Mutating a minibinder against a plant Trm112p-like protein

The target was a Trm112p-like protein from flowering plants (Mesangiospermae), a member of a family of small proteins that partner with methyltransferases. The binding site combined a helical, largely hydrophobic surface with neighbouring loops from near both ends of the chain.

Target sequence: MRLFTHNMLSSNIKGVSNGFPLRIEVEQVLEKQVDFNPDFVKNLFPKLEWKALVDGARTLGYAELPEEADSSMLESEEFLRKVHHALLELHLEEGALTCPETGRKFPVTKGIPNMLLHEDEV

Starting 91-residue minibinder: MKKKREEREFLINIFIEIFIQYFGKYFDYDDEEDIEEFVESFRRYLEYSGGLNLKWLLEFAEEGDEDMIKIFMKIFLEEFKDFIELEEEEQ

Folding the sequences together gives this model.
């Protein structure tokens, strides 16, 4: 699971008012090279939940993102490469995502999050 | 609670429409039956999923940003392939 995907996942369990961000439990992280696309990063940046990305990246072992960021930083190729690395090249291979309100765990196995809910949870 | 569920159903329907419009040809669907099977599988996953935020896809579609839509959907399908029935092809 990439942090790109984590930034768009929440807990929609019945009765949860704020299920974002999901807490990350790490058993295994992999790094996989992805061809750099600066336009993708630039266009995605205004839509990112920035704090969740920074905290998620630290949890996966990457601490080079600034705590605060704004659109003026998009002029820096160095910044774009850091965001690209955090979003697309860090993989949670084994672990779990946990609802911050209820503690419900969603397992991540072979890099794939199982986000399925039971009928009584929707 | 009803308002949240209705909004999610609305977003799921839009997501599926955008998917068919931009990605139907990338999955080598030869006829309507293959597309219908995929749509049913995908809708079922989205109905019972923990909360995929579809807002980004809708925004890219409103902006007409085809390249962002393609990248988004490629990553999505890689991340959720075990829950989505797709034809596998050699690349």
């Amino acid at each position: 699971m990439r942090l790109f995907t984590h930034n768009m996942l929440s807990s929609n369990i019945k009765g949860v008012s704020n299920g974002f961000p999901l807490r990350i439990e790490v058993e295994q992280v992999l790094e996989k090279q992805v061809d750099f696309n600066p336009d993708f990063v630039k266009n995605l940046f205004p839509k990112l939940e920035w704090k969740a990305l920074v905290d998620g990246a630290r949890t996966l072992g990457y601490a080079e993102l600034p705590e605060e960021a704004d659109s003026s930083m998009l002029e820096s190729e160095e910044f774009l490469r850091k965001v690209h690395h955090a979003l697309l090249e860090l993989h949670l291979e084994e672990g779990a995502l946990t609802c911050p309100e209820t503690g419900r765990k969603f397992p991540v196995t072979k890099g794939i999050p199982n986000m399925l809910l039971h009928e009584d949870e929707v | 609670m009803k308002k949240k569920r209705e909004e999610r159903e609305f977003l799921i329907n839009i997501f599926i429409e955008i998917f068919i419009q931009y990605f139907g040809k990338y999955f080598d669907y030869d006829d309507e039956e293959d597309i219908e099977e995929f749509v049913e599988s995908f809708r079922r996953y989205l109905e019972y999923s923990g909360g995929l935020n579809l807002k980004w896809l809708l925004e890219f579609a409103e902006e007409g940003d085809e390249d962002m839509i393609k990248i988004f959907m490629k990553i999505f399908l890689e991340e959720f392939k075990d829950f989505i029935e797709l034809e596998e092809e050699e690349q």

The structures and binding changes described here were all predicted by a computational model, and none was observed in an experiment. Each mutant was made from the best design so far, the incumbent, and compared with it.

In the starting model, the binder's loop at positions 50 to 53 formed backbone hydrogen bonds with the target's Met8, Ser10, Asn12 and Met115. Binder helices 3 and 4 covered the target's Phe4, Met8, Phe40, Leu44 and Lys47, and helix 4 continued toward the target's Ile112.

The first mutant, Tyr48→Arg in binder helix 2, was predicted to be neutral. Tyrosine had packed against the target's Glu119 and made a backbone hydrogen bond with target Leu117. Arginine lost the packing but kept the bond, which needs no particular side chain. The ring apparently contributed little in this arrangement, and the starting design remained the incumbent.

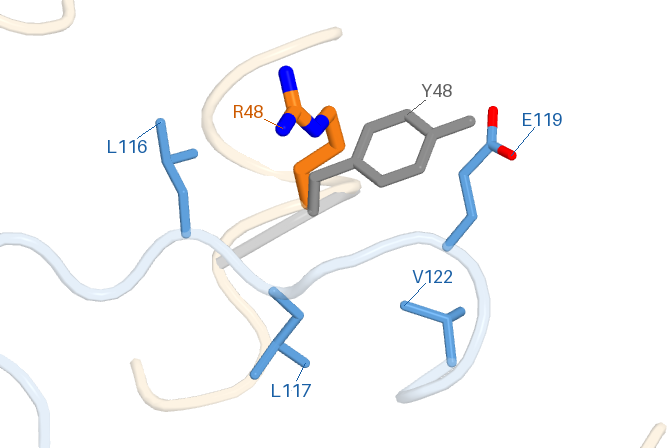
Tyr48→Arg near target Leu116, Leu117, Glu119 and Val122, with the old side chain in gray, the new one in orange and target residues in blue. Here and below, any dashes link polar atoms that lie close in one sampled model; only those that persist from model to model count as bonds in the text.

With Arg8→Ala in helix 1, the modelled interaction got weaker. Arginine had only grazed the target's Asn12, yet the alanine mutant could not be placed on the target with confidence. So slight a contact did not explain the loss, and the mutation was dropped.

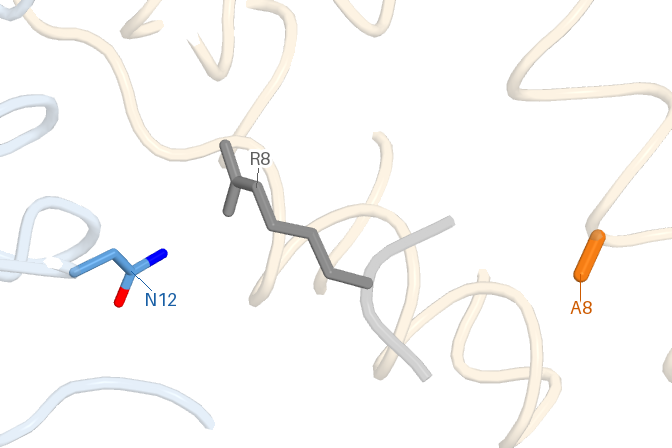
Arg8→Ala beside target Asn12, with the mutant laid onto the earlier design's pose.

Asn53→Phe, in the binder's loop, came out neutral in the prediction. Asparagine had both packed against the target's Met8 and bonded to its backbone, whereas phenylalanine only packed. The pose also shifted, moving binder Tyr48 from target Leu117 and Glu119 to Ile112, Pro113 and Asn114, and taking binder Tyr45 off target Leu116. Gains and losses may have cancelled, and the incumbent stayed.

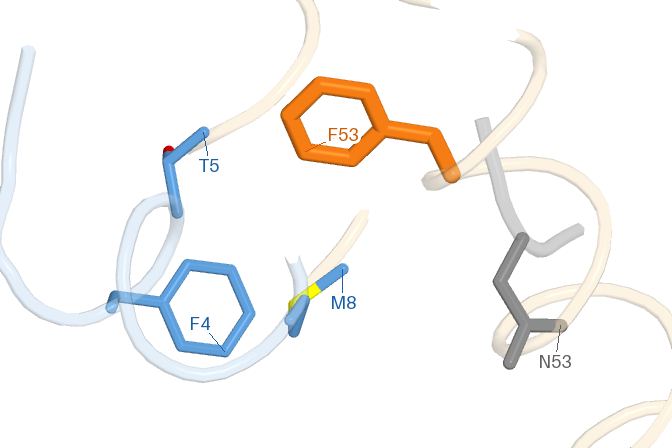
Asn53→Phe with target Phe4, Thr5 and Met8, the old binder laid onto the new pose.

Combining Met1→Gln at the binder's N terminus with Phe76→Leu in helix 4 left the modelled interaction about the same. Neither original residue had held a steady target contact. Glutamine brushed the target's Gly15 and leucine packed against target Met8, while binder Glu79 lost its salt bridge to target Arg2. The exchange brought no net gain and was not kept.

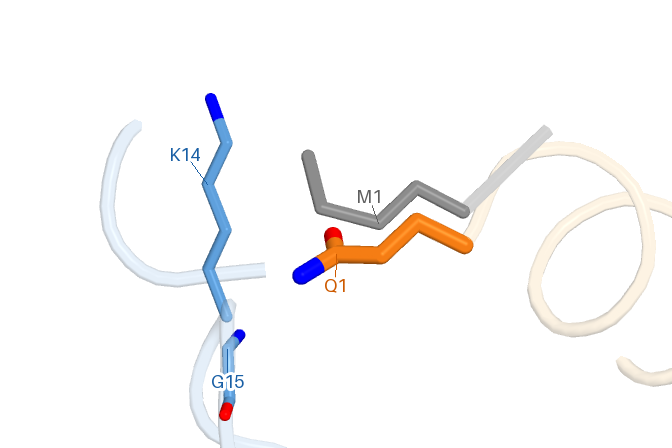
Met1→Gln next to target Lys14 and Gly15.

Phe60→Arg in helix 3 together with Phe83→Thr in helix 4 was predicted to be strongly deleterious, and no reliable pose emerged. Binder Phe60 had rested on the target's Lys47, and Phe83 on target Ile112, Asn114 and Leu116. Arginine would put a positive charge beside a lysine, and threonine would cover far less surface than a phenyl ring. Either could have been responsible, and neither was retained.

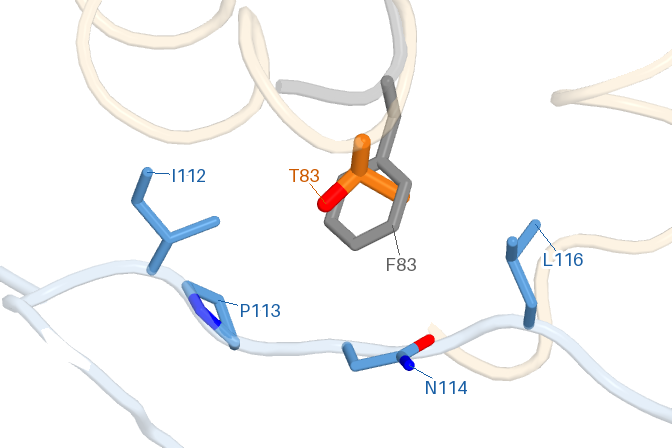
Phe83→Thr with target Ile112, Pro113, Asn114 and Leu116.

Gly50→Glu, in the binder's loop, made the modelled interaction much stronger. Glycine had offered only backbone hydrogen bonds, to the target's Asn12 and Met115. Glutamate still bonded to Asn12 through its backbone, and in place of the Met115 bond it packed against Met115 and Leu117. It made no salt bridge, so its methylene groups may have mattered more than its charge.

The surroundings changed too. Binder Arg5 gained a salt bridge with target Glu119 and packed on Val122. Binder Tyr48 left target Leu117 and Glu119 and picked up Ile112, while binder Tyr45 came off Leu116. The gain plausibly reflected both the new packing and this rearrangement. This mutant became the incumbent, and Glu50 was carried forward.

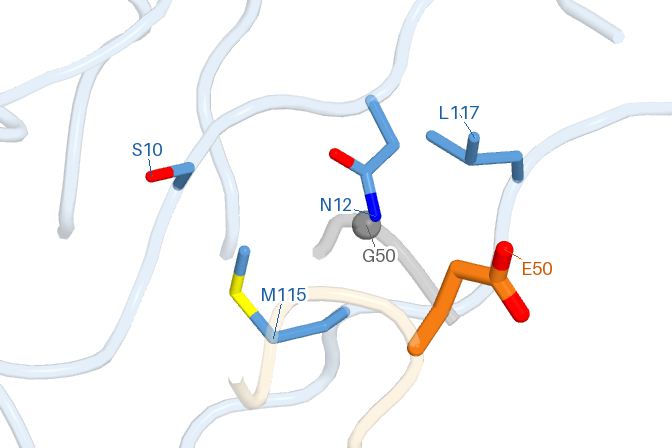
Gly50→Glu among target Ser10, Asn12, Met115 and Leu117.

Ser49→Asp in the loop, paired with Glu59→Ser in helix 3, made the modelled interaction much weaker. Ser49 had lightly touched the target's Met115, and aspartate also came near Thr5, Leu9 and Pro113, mostly nonpolar company for a carboxylate. Position 59 only skimmed target Lys47 before and after. Binder Glu50 traded its packing on target Met115 for Leu116, binder Met1 left target Lys14, and binder Arg5 gained a hydrogen bond to the backbone of target Leu117. A poorly accommodated charge at 49 was a plausible cause, though it was not tested alone. The pair was discarded.

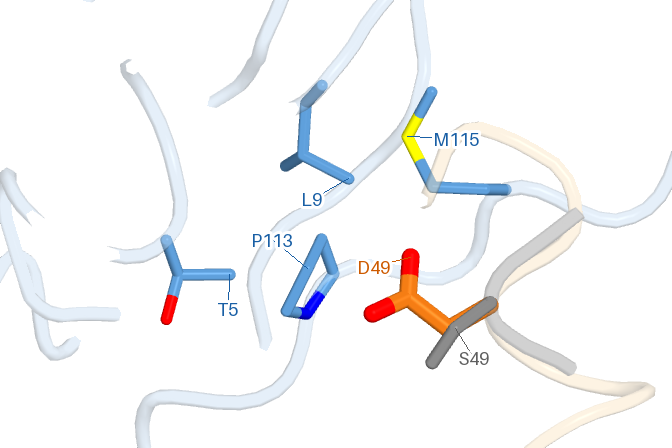
Ser49→Asp with target Thr5, Leu9, Pro113 and Met115.

Tyr48→Arg was then tried in the Glu50 background, where it was predicted to be deleterious. Tyrosine now lay across the target's Ile112, Pro113, Asn114 and Leu116, with a backbone hydrogen bond to Met115. Arginine preserved that bond but packed only against Asn114. The same mutation had been neutral earlier, which suggested that the ring became valuable once it had settled onto this largely nonpolar stretch. Tyr48 stayed.

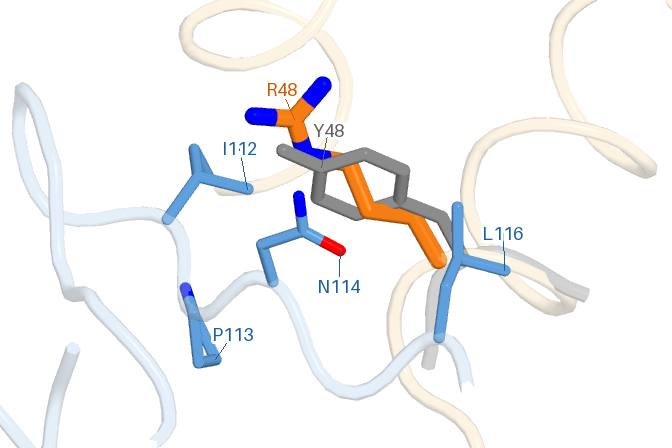
Tyr48→Arg against target Ile112, Pro113, Asn114 and Leu116.

For Leu52→Ser in the loop plus Phe60→Trp in helix 3, the prediction was strongly deleterious, with no dependable placement of the binder. Leu52 had packed on the target's Met8 and Leu9, and Phe60 on target Phe40, Leu44 and Lys47. Serine would remove hydrophobic bulk from one spot, while tryptophan might crowd the other. Their effects could not be separated, and the incumbent stood.

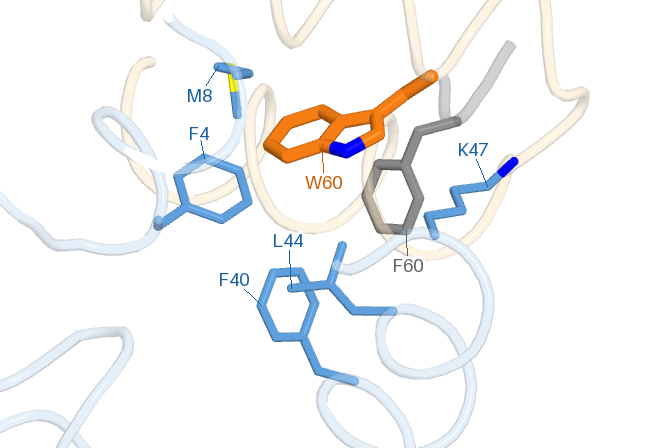
Phe60→Trp with target Phe4, Met8, Phe40, Leu44 and Lys47, the mutant laid onto the earlier design's pose.

The modelled interaction got weaker with Asn53→Gln. Glutamine kept both the packing and the backbone bond with target Met8, and even added a hydrogen bond to Ser10. Elsewhere binder Lys4 reached target Asn12, but binder Glu50 lost its bond to Asn12 and its packing on Leu117, and binder Arg5 lost its salt bridge to Glu119. The new local bond seemed to come at the expense of more useful contacts nearby, so Asn53 was retained.

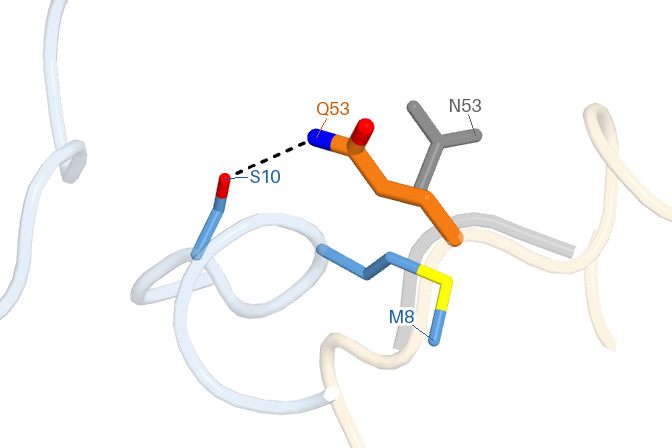
Asn53→Gln beside target Met8 and Ser10.

Two helix 4 mutations, Phe72→Gly and Glu79→His, were together predicted to be highly deleterious. Phe72 had packed against the target's Phe4 and Glu79 had hydrogen-bonded to target Thr5, while the mutant's pose was too uncertain to read. Glycine removes the ring and tends to destabilize helices, and histidine might not reproduce the carboxylate's bond. Both were left behind, with their shares of the loss unknown.

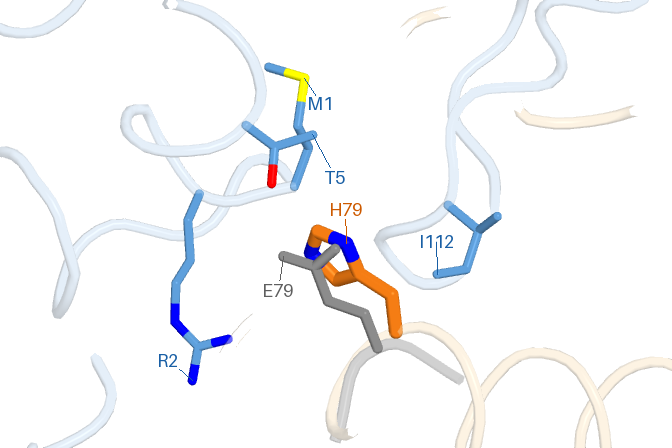
Glu79→His with target Met1, Arg2, Thr5 and Ile112, the mutant laid onto the earlier design's pose.

Asn53→His in the loop with Leu86→Phe in helix 4 weakened the modelled interaction greatly, and the model settled on no convincing pose. Asn53 had been engaging the target's Met8, and Leu86 had packed against target Thr109 and Ile112. Both replacements were rigid rings that might fit poorly, although a ring at 53 had been tolerated in the starting design. The pair was not adopted.

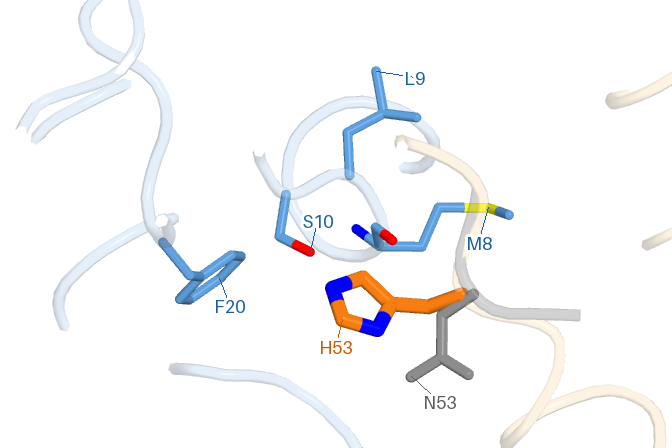
Asn53→His near target Met8, Leu9, Ser10 and Phe20.

Phe72→Lys on its own was predicted to be strongly deleterious. The phenyl ring had packed against the target's Phe4, whereas lysine lay against target Phe40 and hydrogen-bonded to Asn43. Binder Leu86 also gained a contact with target Lys110. These additions evidently did not compensate for replacing an aromatic group with a charge at a hydrophobic patch. That reading also fitted the earlier glycine mutant, and Phe72 was kept.

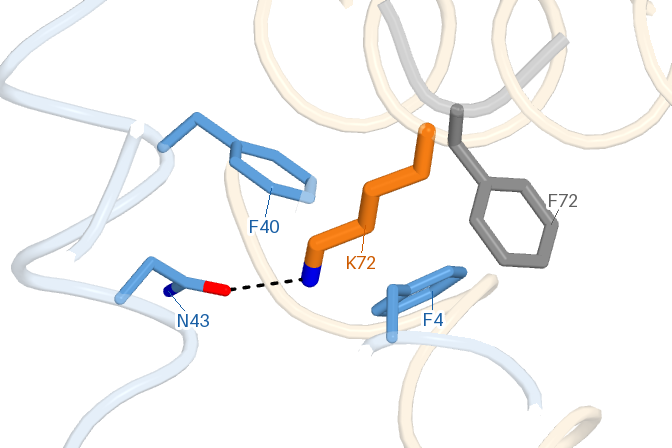
Phe72→Lys with target Phe4, Phe40 and Asn43.

The modelled interaction became far weaker when Leu57→Met in helix 3 was combined with Leu86→Ile in helix 4. The leucines had packed on the target's Met8 and on its Thr109 and Ile112, respectively, and the mutant gave no trustworthy pose. Both swaps preserved hydrophobicity, so shape may have mattered: methionine is longer and more flexible, and beta-branched isoleucine suits a helix less well. Neither was isolated or carried forward.

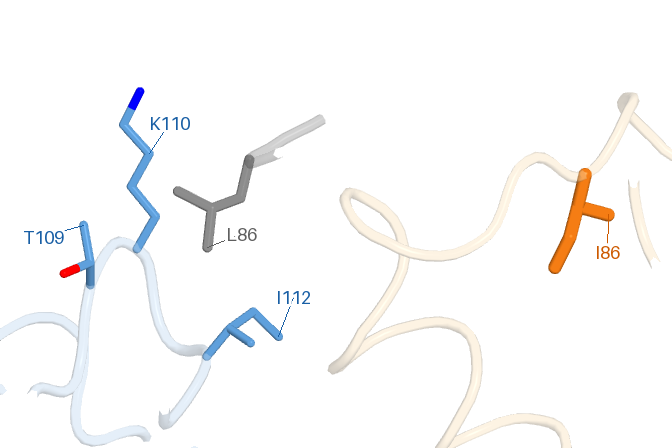
Leu86→Ile with target Thr109, Lys110 and Ile112, the mutant laid onto the earlier design's pose.

Leu86→Phe with Glu89→Gln, both in helix 4, gave a strongly deleterious prediction. Leu86 had rested on target Thr109 and Ile112, and Glu89 had packed against target Lys110 and formed a salt bridge with it. Neither replacement held a steady contact, and binder Arg5 and Tyr48 lost their packing on target Val122 and Pro113, respectively. This end of the helix appeared to have let go, perhaps through the lost charge, the bulkier ring or both. The incumbent was unchanged.

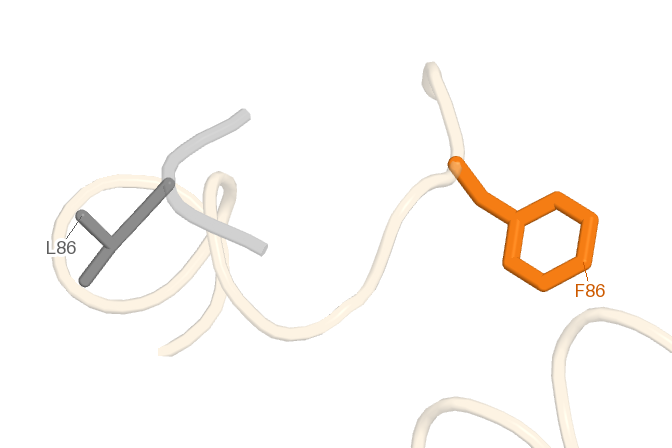
Leu86→Phe, with the old binder laid onto the new pose and no target residue close enough to be drawn.

Trp56→Met in helix 3 with Met68→Asn in helix 4 was predicted to be beneficial. Tryptophan had touched the target's Phe4, Met8, Leu44 and Lys47, and methionine kept Met8 and Lys47. At 68, packing on target Asp39, Phe40 and Asn43 narrowed to Phe40. Binder Leu57 newly reached target Phe4, while binder Arg5 lost target Glu119 and Val122, and binder Glu50 lost its bond to target Asn12. Smaller side chains may have let the helices seat better, but the mostly lost contacts did not clearly explain the gain, and neither mutation could be credited alone. Both were kept.

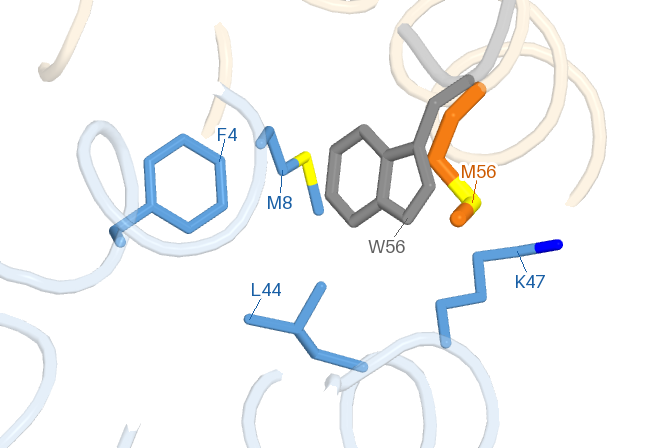
Trp56→Met with target Phe4, Met8, Leu44 and Lys47.

That mutant was the best design overall, carrying Gly50→Glu, Trp56→Met and Met68→Asn. Its interface was modelled with confidence, and its predicted interaction was much stronger than that of the starting design.

Final sequence: MKKKREEREFLINIFIEIFIQYFGKYFDYDDEEDIEEFVESFRRYLEYSEGLNLKMLLEFAEEGDEDNIKIFMKIFLEEFKDFIELEEEEQ

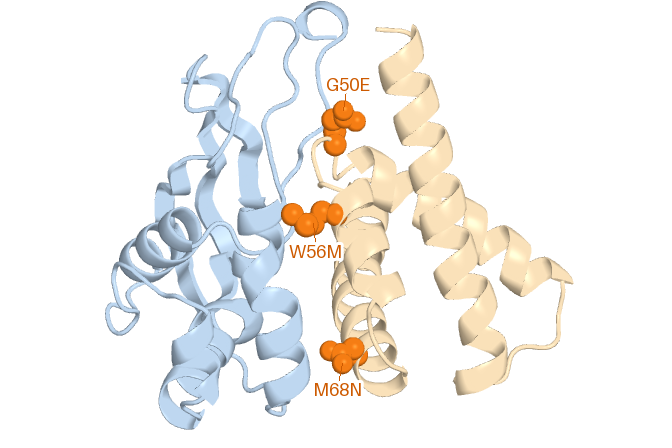
The whole final complex, with the target in pale blue, the binder in pale orange and side chains that differ from the start as orange spheres.

For this target, the predictions favored a binder loop that paired its backbone with target Met8 and Ser10 through Asn53 and Gly51, with Leu52 packing alongside. Position 50 did better with glutamate than glycine, reaching target Met115 and Leu117, and in that setting position 48 favored an aromatic ring over target Ile112, Pro113 and Leu116. The target's Phe4, Met8, Phe40 and Leu44 were covered by hydrophobic side chains at binder positions 56, 57, 60, 71, 75 and 76, with methionine at 56 and asparagine at 68 favored as a pair. Phe72 seemed worth keeping, although it had no steady target contact in the final model. Around the rim, binder Glu63, Glu78 and Glu89 met target Lys47, Arg2 and Lys110, binder Glu79 bonded to target Thr5, and binder Leu86 packed on target Ile112.

The predictions argued against lysine at 72, glutamine at 53, alanine at 8 and, once Glu50 was present, arginine at 48. Aspartate at 49 and replacements at 52, 60, 83 and 86 also looked risky, though that evidence came only from double mutants.